Biochemist: The target is an EVE domain-containing protein from Methanofollis.

Target sequence: MTCWIAVSEEDKWETIREKMVWAVAQRHADTISKVELGDRLLVYIHDLEEPSFLGAFEIASELYINRIPLFSGTEEGYPLRVKLKPAAAFQGPIQVAPLAKELKVLKNIDNWRDELAAQAMRAIPDEDYSRILAASVVPVR

Starting binder sequence: MNFNEPQDNPEGLTPEERQELQLFEIIELAKFIEEMEDRPEVVARLRAILMRLIRAYIRDAAAQ

Backbone model:
């Protein structure tokens, strides 16, 4: 099982959550082809006033190809896709700024915004995934 | 369901429609692999995925 950060924009988040799908452009084929069923995926929205993780998901399908446009307002196709299912409930957005010093995946604390936004997806240590979830203050069921 | 332009998470599929979607996904992935011939490590991973999709399709068809 691998944990991923998936980077998107505010105007795409509602579609991702409603359709329960993660999609990338063809240039990201190398990275998304490494994703497996049962992997964890954190959706990070980089263009918020306070960039935040908005959702935690489990990968629920093999990689598949769909060329039907997913997002309005762009001609860029996002044909490489995986289906998602919920992995954890967030009480609200989890801001990166208070956590940045504690995330092992971040190498340059002074430029963490640019570092996270540089790739559409990246694998992260299990410790980073656990730390981000702990910051959510998830209620005990 | 429009299999020329399928939705990502269709609901209420009959077993036959589900098999048609599986076949569509197999074909589209096979076509995509031909586009990626200059990246052998990526192609190898995509072919492994394709074989899993084909095996699942054959298994599901045999179960009917």
């Amino acid at each position: 099982m691998t944990c991923w950060i998936a980077v998107s924009e505010e105007d795409k988040w509602e579609t991702i959550r409603e359709k329960m799908v993660w999609a990338v452009a063809q240039r990201h084929a190398d990275t998304i082809s490494k994703v497996e069923l049962g992997d964890r995926l954190l959706v990070y929205i980089h263009d918020l006033e306070e960039p935040s993780f908005l959702g935690a998901f489990e990968i629920a399908s093999e990689l598949y190809i769909n060329r039907i446009p997913l997002f309005s307002g762009t001609e860029e196709g996002y044909p490489l896709r995986v289906k998602l299912k919920p992995a954890a409930a967030f009480q609200g957005p989890i801001q990166v700024a208070p956590l940045a010093k504690e995330l092992k995946v971040l190498k340059n604390i002074d430029n963490w915004r640019d570092e996270l936004a540089a790739q559409a997806m990246r694998a992260i240590p299990d410790e980073d995934y656990s730390r981000i979830l702990a910051a959510s203050v998830v209620p005990v069921r | 369901m429009n299999f020329n332009e399928p939705q990502d998470n269709p609901e209420g599929l009959t077993p036959e429609e589900r098999q048609e979607l599986q076949l569509f996904e197999i074909i589209e992935l096979a076509k995509f692999i031909e586009e990626m011939e200059d990246r052998p490590e990526v192609v190898a991973r995509l072919r492994a995925i394709l074989m899993r999709l084909i095996r699942a399709y054959i298994r599901d068809a045999a179960a009917q």

All structures and binding effects discussed here are computed, not measured.

The first step is E25F+F32N+R52K in the binder. What happens?

Structural biologist: On the target, E25 touches Y64, F32 nestles against Q26, I65 and L80, and R52 forms a salt bridge with E62. Predicted binding is greatly reduced, so the starting binder remains the parent sequence. The variant cannot be placed reliably. Losing the aromatic ring of F32 may matter, but no change is isolated.

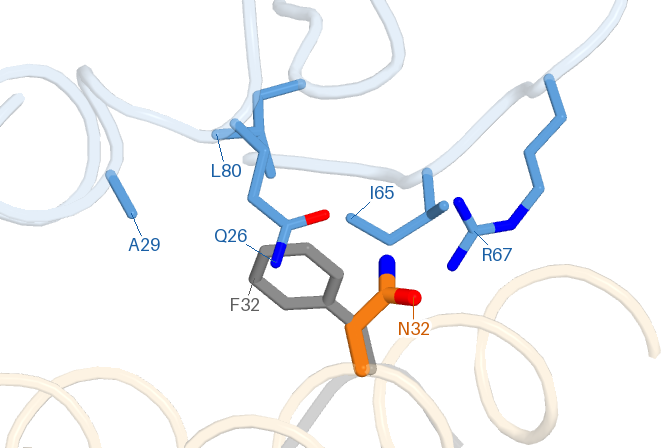
F32N overlaid on the earlier pose near target Q26, I65 and L80, with the old side chain gray, the new orange and target residues blue. Dashes in these pictures mark polar contacts in a single prediction; the text follows the consensus of the predictions, so the two can differ.

Biochemist: What about R47T+M51A?

Structural biologist: Both lie in helix 3 without consistently touching the target. The pair is predicted to be neutral and is not kept. The replacements make no lasting contact either, suggesting these side chains contribute little.

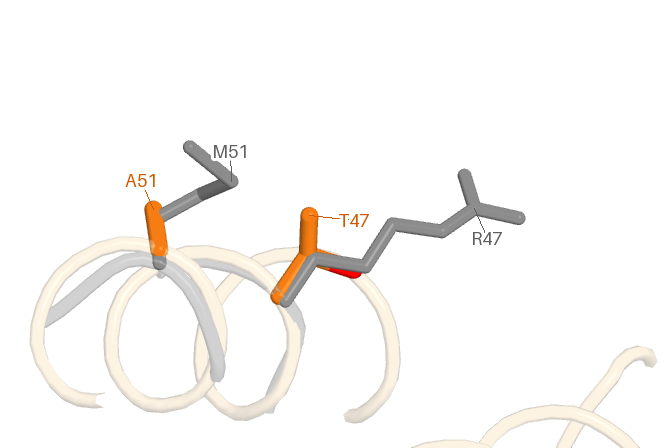
R47T+M51A, with no target residue close enough to draw.

Biochemist: And F3W+D38G+L53A?

Structural biologist: Only L53 has a regular partner, target E62. Predicted binding is essentially unchanged, and the parent sequence stays. Alanine gives up that contact, which seems dispensable, while W3 and G38 gain none.

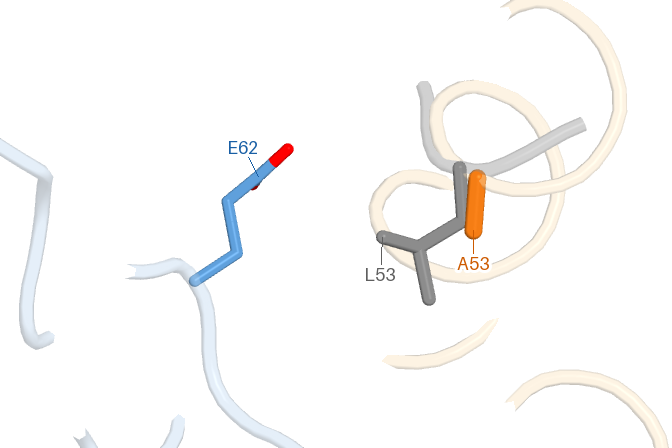
L53A beside target E62.

Biochemist: How does N9D+E28Q fare?

Structural biologist: Loop residue N9 hydrogen-bonds to the target backbone at K19 and M20 and touches K83, while E28 grazes target I65 and R67. The predicted effect is neutral, so neither is retained. D9 loses the hydrogen bonds and Q28 settles against target I65. These effects may be small, or may cancel.

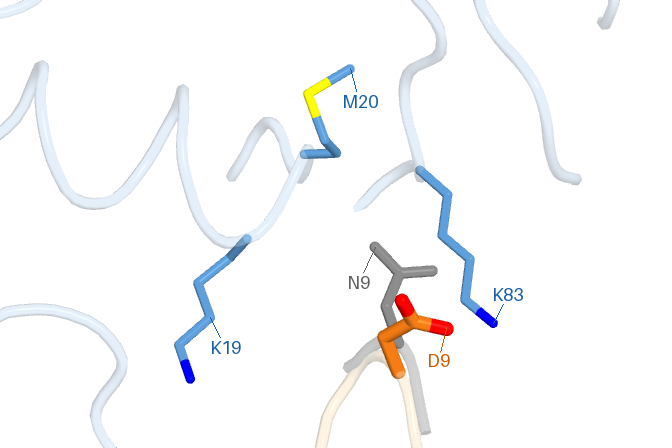
N9D near target K19, M20 and K83.

Biochemist: What does N4A+P6A+E28Q do?

Structural biologist: In helix 1, N4 has no stable partner and the P6 backbone hydrogen-bonds to target N66. E28 skims target I65 and R67. This step is favored by the calculation and becomes the parent sequence. A4 takes over the backbone bond to N66 and touches target I68, while binder Q7 engages target Y64 and the I65 backbone. A6 and Q28 make little or no contact. Removing proline may let the helix reseat, though no single change can be credited.

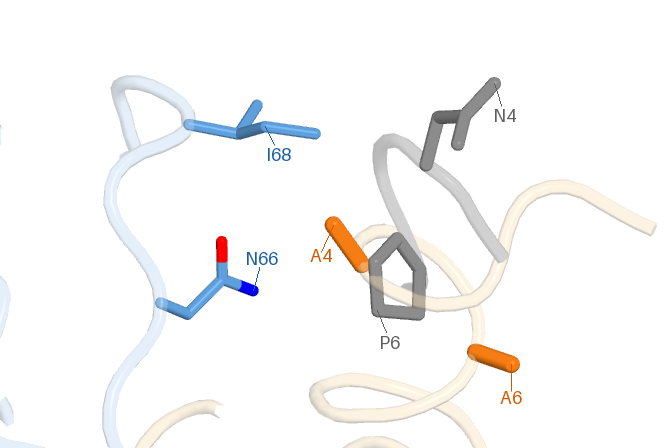
N4A+P6A near target N66 and I68, with the old binder overlaid on the new pose.

Biochemist: Next is A4Y+D8L+L46I.

Structural biologist: A4 meets target N66 and I68, and L46 brushes target S33 and L63. D8 anchors a network on the target: a salt bridge to R81, hydrogen bonds to Y64 and N66, a backbone hydrogen bond with K83, and contact with V21. The modelled interaction gets weaker, and the changes are dropped. Y4 keeps I68 but loses the backbone bond, I46 leans on L63, and L8 loses the whole network. Leucine's inability to replace a carboxylate is a likely cause.

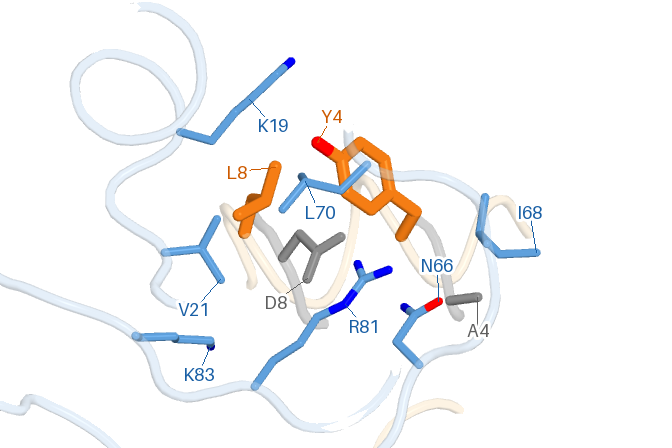
D8L+A4Y near target V21, N66, I68, R81 and K83.

Biochemist: What about D8Q+V42W?

Structural biologist: D8 holds that network, and V42 in helix 3 rests against target A29 and D30. The pair is strongly disfavored by the calculation and discarded. Q8 touches target N66 and hydrogen-bonds to R81, but has no charge for a salt bridge. W42 keeps valine's partners, although its bulk may add a penalty.

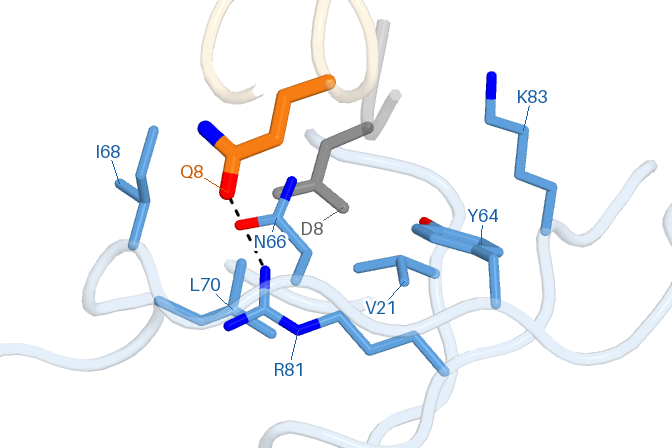
D8Q among target Y64, N66, R81 and K83.

Biochemist: And D8Q+L29I?

Structural biologist: Alongside D8, this alters L29, which lies against target I65. Predicted binding is reduced, so the parent sequence stands. Q8 holds only target Y64, I29 makes just glancing contacts, and binder R45 loses its bonds to target D30. The missing aspartate is again a plausible cause.

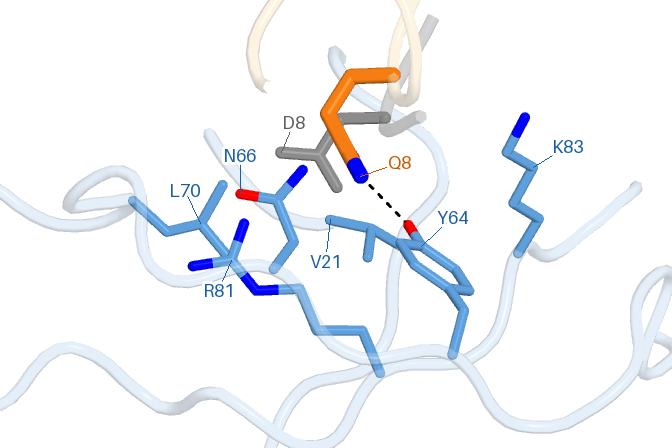
D8Q near target V21, Y64, N66 and R81.

Biochemist: What comes of E5A+D8G?

Structural biologist: E5 only skims target I68, whereas D8 pairs with target R81 and its neighbors. The predicted effect is negative, and neither is kept. A5 still skims I68, but G8 has no side chain to sustain the network, which probably explains the loss.

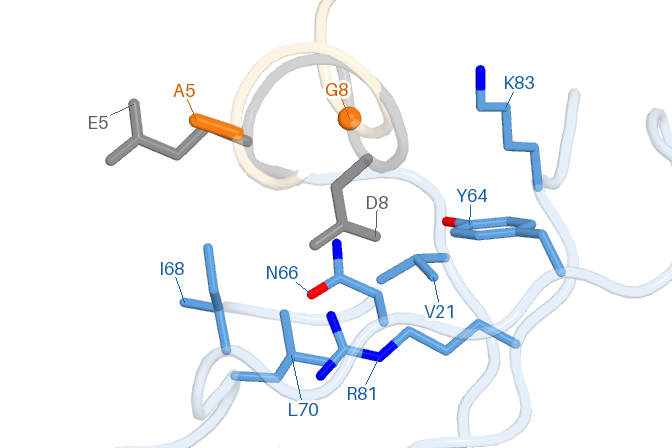
D8G+E5A near target Y64, N66, I68 and R81.

Biochemist: How about A4Y+Q7F?

Structural biologist: A4 contacts target N66 and I68, while Q7 lies on target Y64 and hydrogen-bonds to the I65 backbone. The combination is predicted to be deleterious and is set aside. Y4 preserves alanine's contacts. F7 touches Y64 and N66 but loses the hydrogen bond, suggesting that glutamine's amide is useful here.

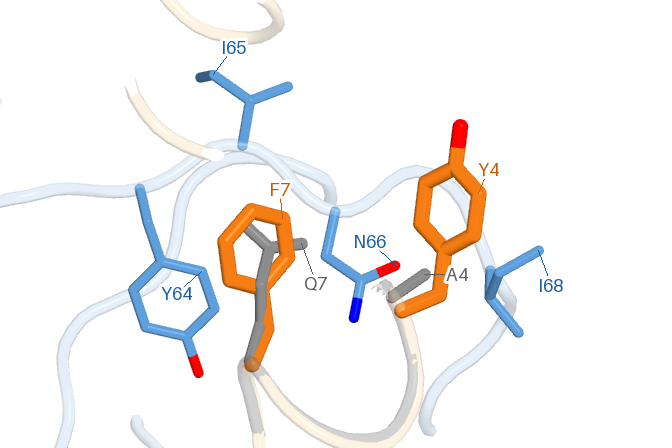
Q7F+A4Y beside target Y64, I65, N66 and I68.

Biochemist: What happens with N2M+D8Y?

Structural biologist: N2 grazes target I68, and D8 makes its polar network. The modelled interaction weakens, leaving the parent sequence in place. M2 rests on I68, while Y8 contacts target Y64, N66 and the I65 backbone. The salt bridge and binder A4's contacts disappear, so the ring may displace helix 1 as well as removing the charge.

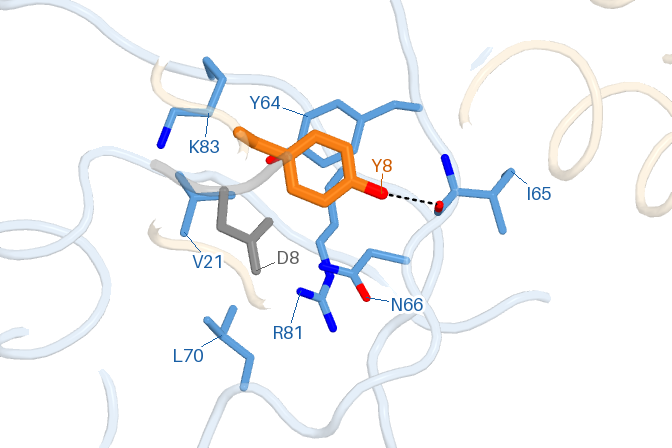
D8Y among target Y64, I65, N66 and R81.

Biochemist: And E5K+E35S?

Structural biologist: E5 brushes target I68, and E35 in helix 2 forms a salt bridge with target R67. Predicted binding is about the same, and the changes are not adopted. K5 still brushes I68, while S35 loses the bridge, which apparently contributes little.

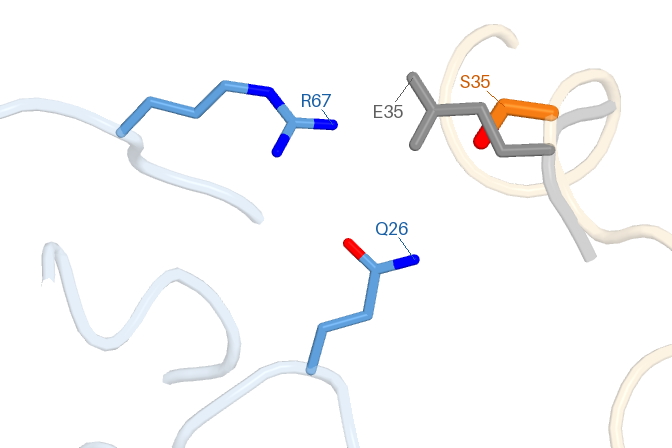
E35S near target Q26 and R67.

Biochemist: What does L46A+I49T do?

Structural biologist: In helix 3, L46 lightly touches target S33 and L63, and I49 sits against target E62 and L63. The calculation disfavors this step, so it is dropped. A46 loses contact, T49 hydrogen-bonds to E62 but leaves L63, and binder R45 loses its bonds to target D30. Shrinking both hydrophobic side chains together may shift the helix.

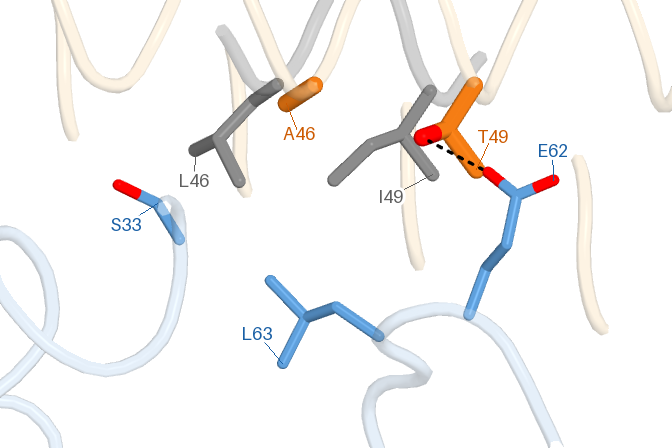
I49T+L46A near target S33, E62 and L63.

Biochemist: How does M1V+I49T compare?

Structural biologist: M1 has no regular partner, and I49 meets target E62 and L63. The predicted effect is neutral, so the parent sequence stays. V1 remains free, and T49 touches only E62. Threonine seems tolerable, pointing to L46A or the combination for the previous loss.

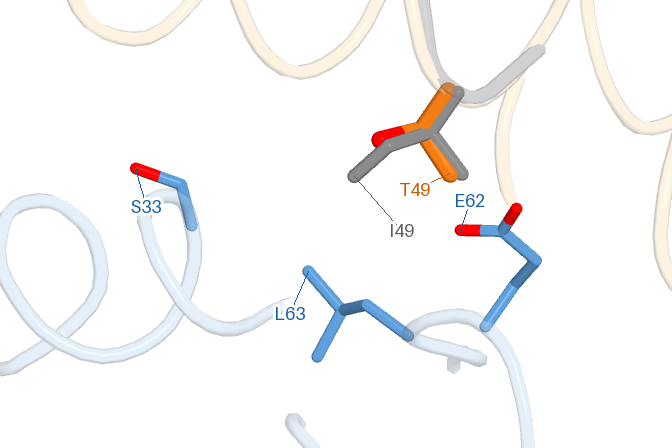
I49T beside target S33, E62 and L63.

Biochemist: And E5A+I49T?

Structural biologist: E5 skims target I68, and I49 has the same partners as before. Predicted binding is effectively unchanged, and neither change is carried forward. A5 stays near I68 and T49 against target E62. Tolerance of E5A here supports blaming D8G for their earlier joint result.

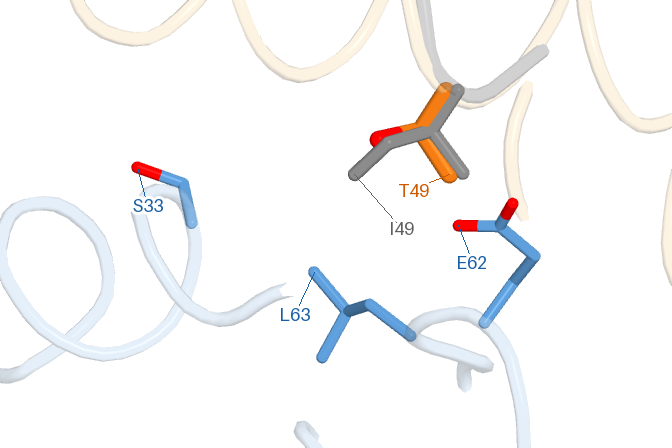
I49T with target S33, E62 and L63.

Biochemist: What about A4Y+E37R?

Structural biologist: A4 bonds through its backbone to target N66 and touches I68, while loop residue E37 has no lasting contact. Predicted binding is improved, making this the parent sequence. Y4 keeps those contacts and also lies against N66, to which binder Q7 gains a hydrogen bond, though binder L29 leaves target I65. The ring may help by covering more surface, with its earlier companion changes masking the benefit. R37 finds no partner, but its altered charge could contribute too.

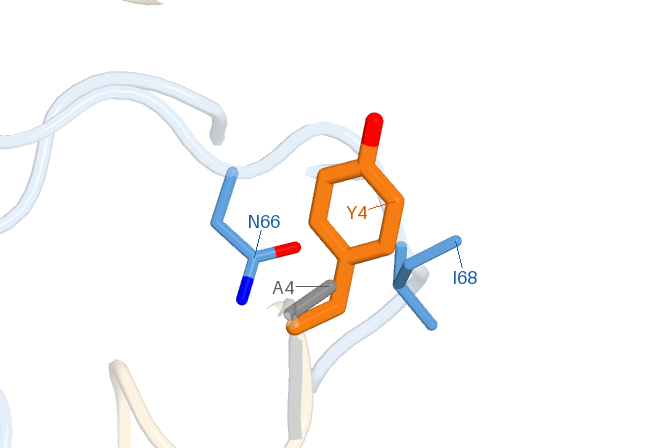
A4Y beside target N66 and I68.

Biochemist: What follows from E35R+I49F?

Structural biologist: E35 pairs with target R67, and I49 rests on target E62 and L63. The modelled interaction gets much weaker, and both are rejected. R35 puts a positive charge beside R67, while F49 keeps isoleucine's partners with a larger side chain. Since losing the bridge was tolerated earlier, repulsion, crowding or both are likelier causes.

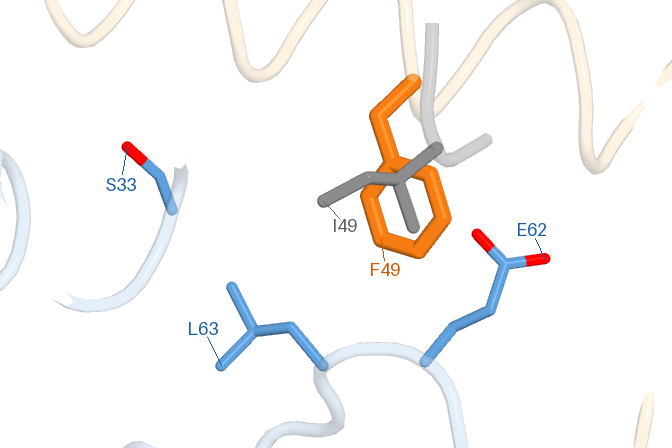
I49F near target S33, E62 and L63.

Biochemist: And V42F+L46I+I49T?

Structural biologist: On the target, V42 touches A29 and D30, L46 grazes S33 and L63, and I49 meets E62 and L63. The predicted effect is negative, so the parent sequence is retained. F42 additionally reaches S33, I46 remains marginal, and T49 leaves L63. Binder R45 loses its hydrogen bond to the D30 backbone, perhaps displaced by the ring, though the changes cannot be separated.

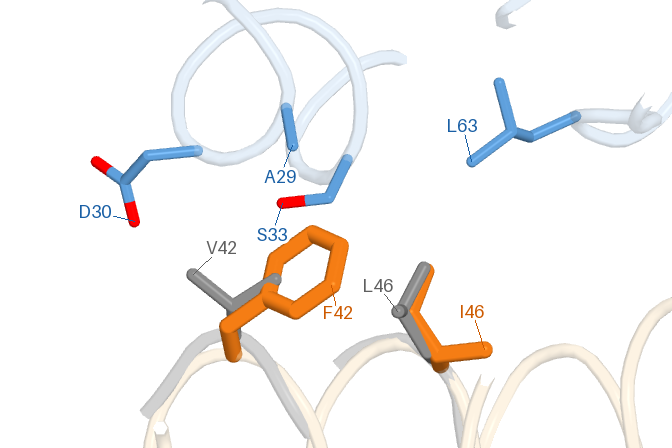
V42F+L46I near target A29, D30, S33 and L63.

Biochemist: Which design is best overall?

Structural biologist: The one carrying N4Y+P6A+E28Q+E37R relative to the start. Its predicted binding is greatly improved, and its interface is modelled with confidence.

Final binder sequence: MNFYEAQDNPEGLTPEERQELQLFEIIQLAKFIEEMRDRPEVVARLRAILMRLIRAYIRDAAAQ

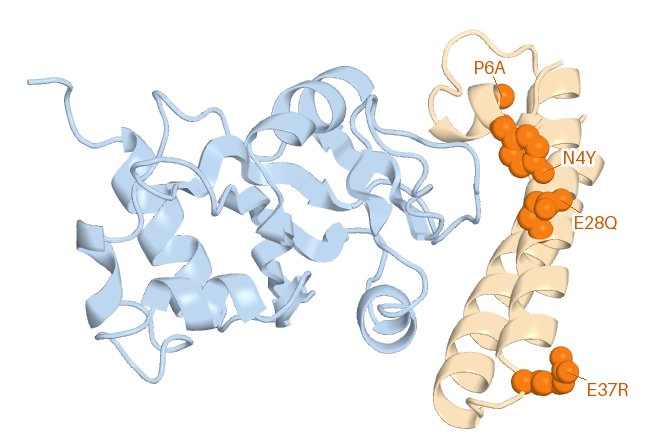
The final complex, with the target pale blue, the binder pale orange and side chains differing from the start as orange spheres.

Biochemist: So what does this target want from a binder?

Structural biologist: The predictions most consistently favor aspartate at binder position 8, facing target Y64, N66 and R81. Every variant replacing it fares worse, although each carries other changes too. Nearby, they favor a hydrogen-bonding glutamine at 7 and, within the combinations tried, alanine at 6 and tyrosine at 4, the latter against target N66 and I68.

Elsewhere, the favored design keeps aromatic F32 against target Q26, I65 and L80, compact V42 against target A29 and D30, and positive R45 and R52 opposite target D30 and E62. Position 49 accepts isoleucine or threonine, and the contacts of binder E35 and L53 appear expendable. The predictions argue against combinations that put bulky aromatics at 42 or 49, place a positive charge at 35, remove the ring at 32, or shrink 46 and 49 together.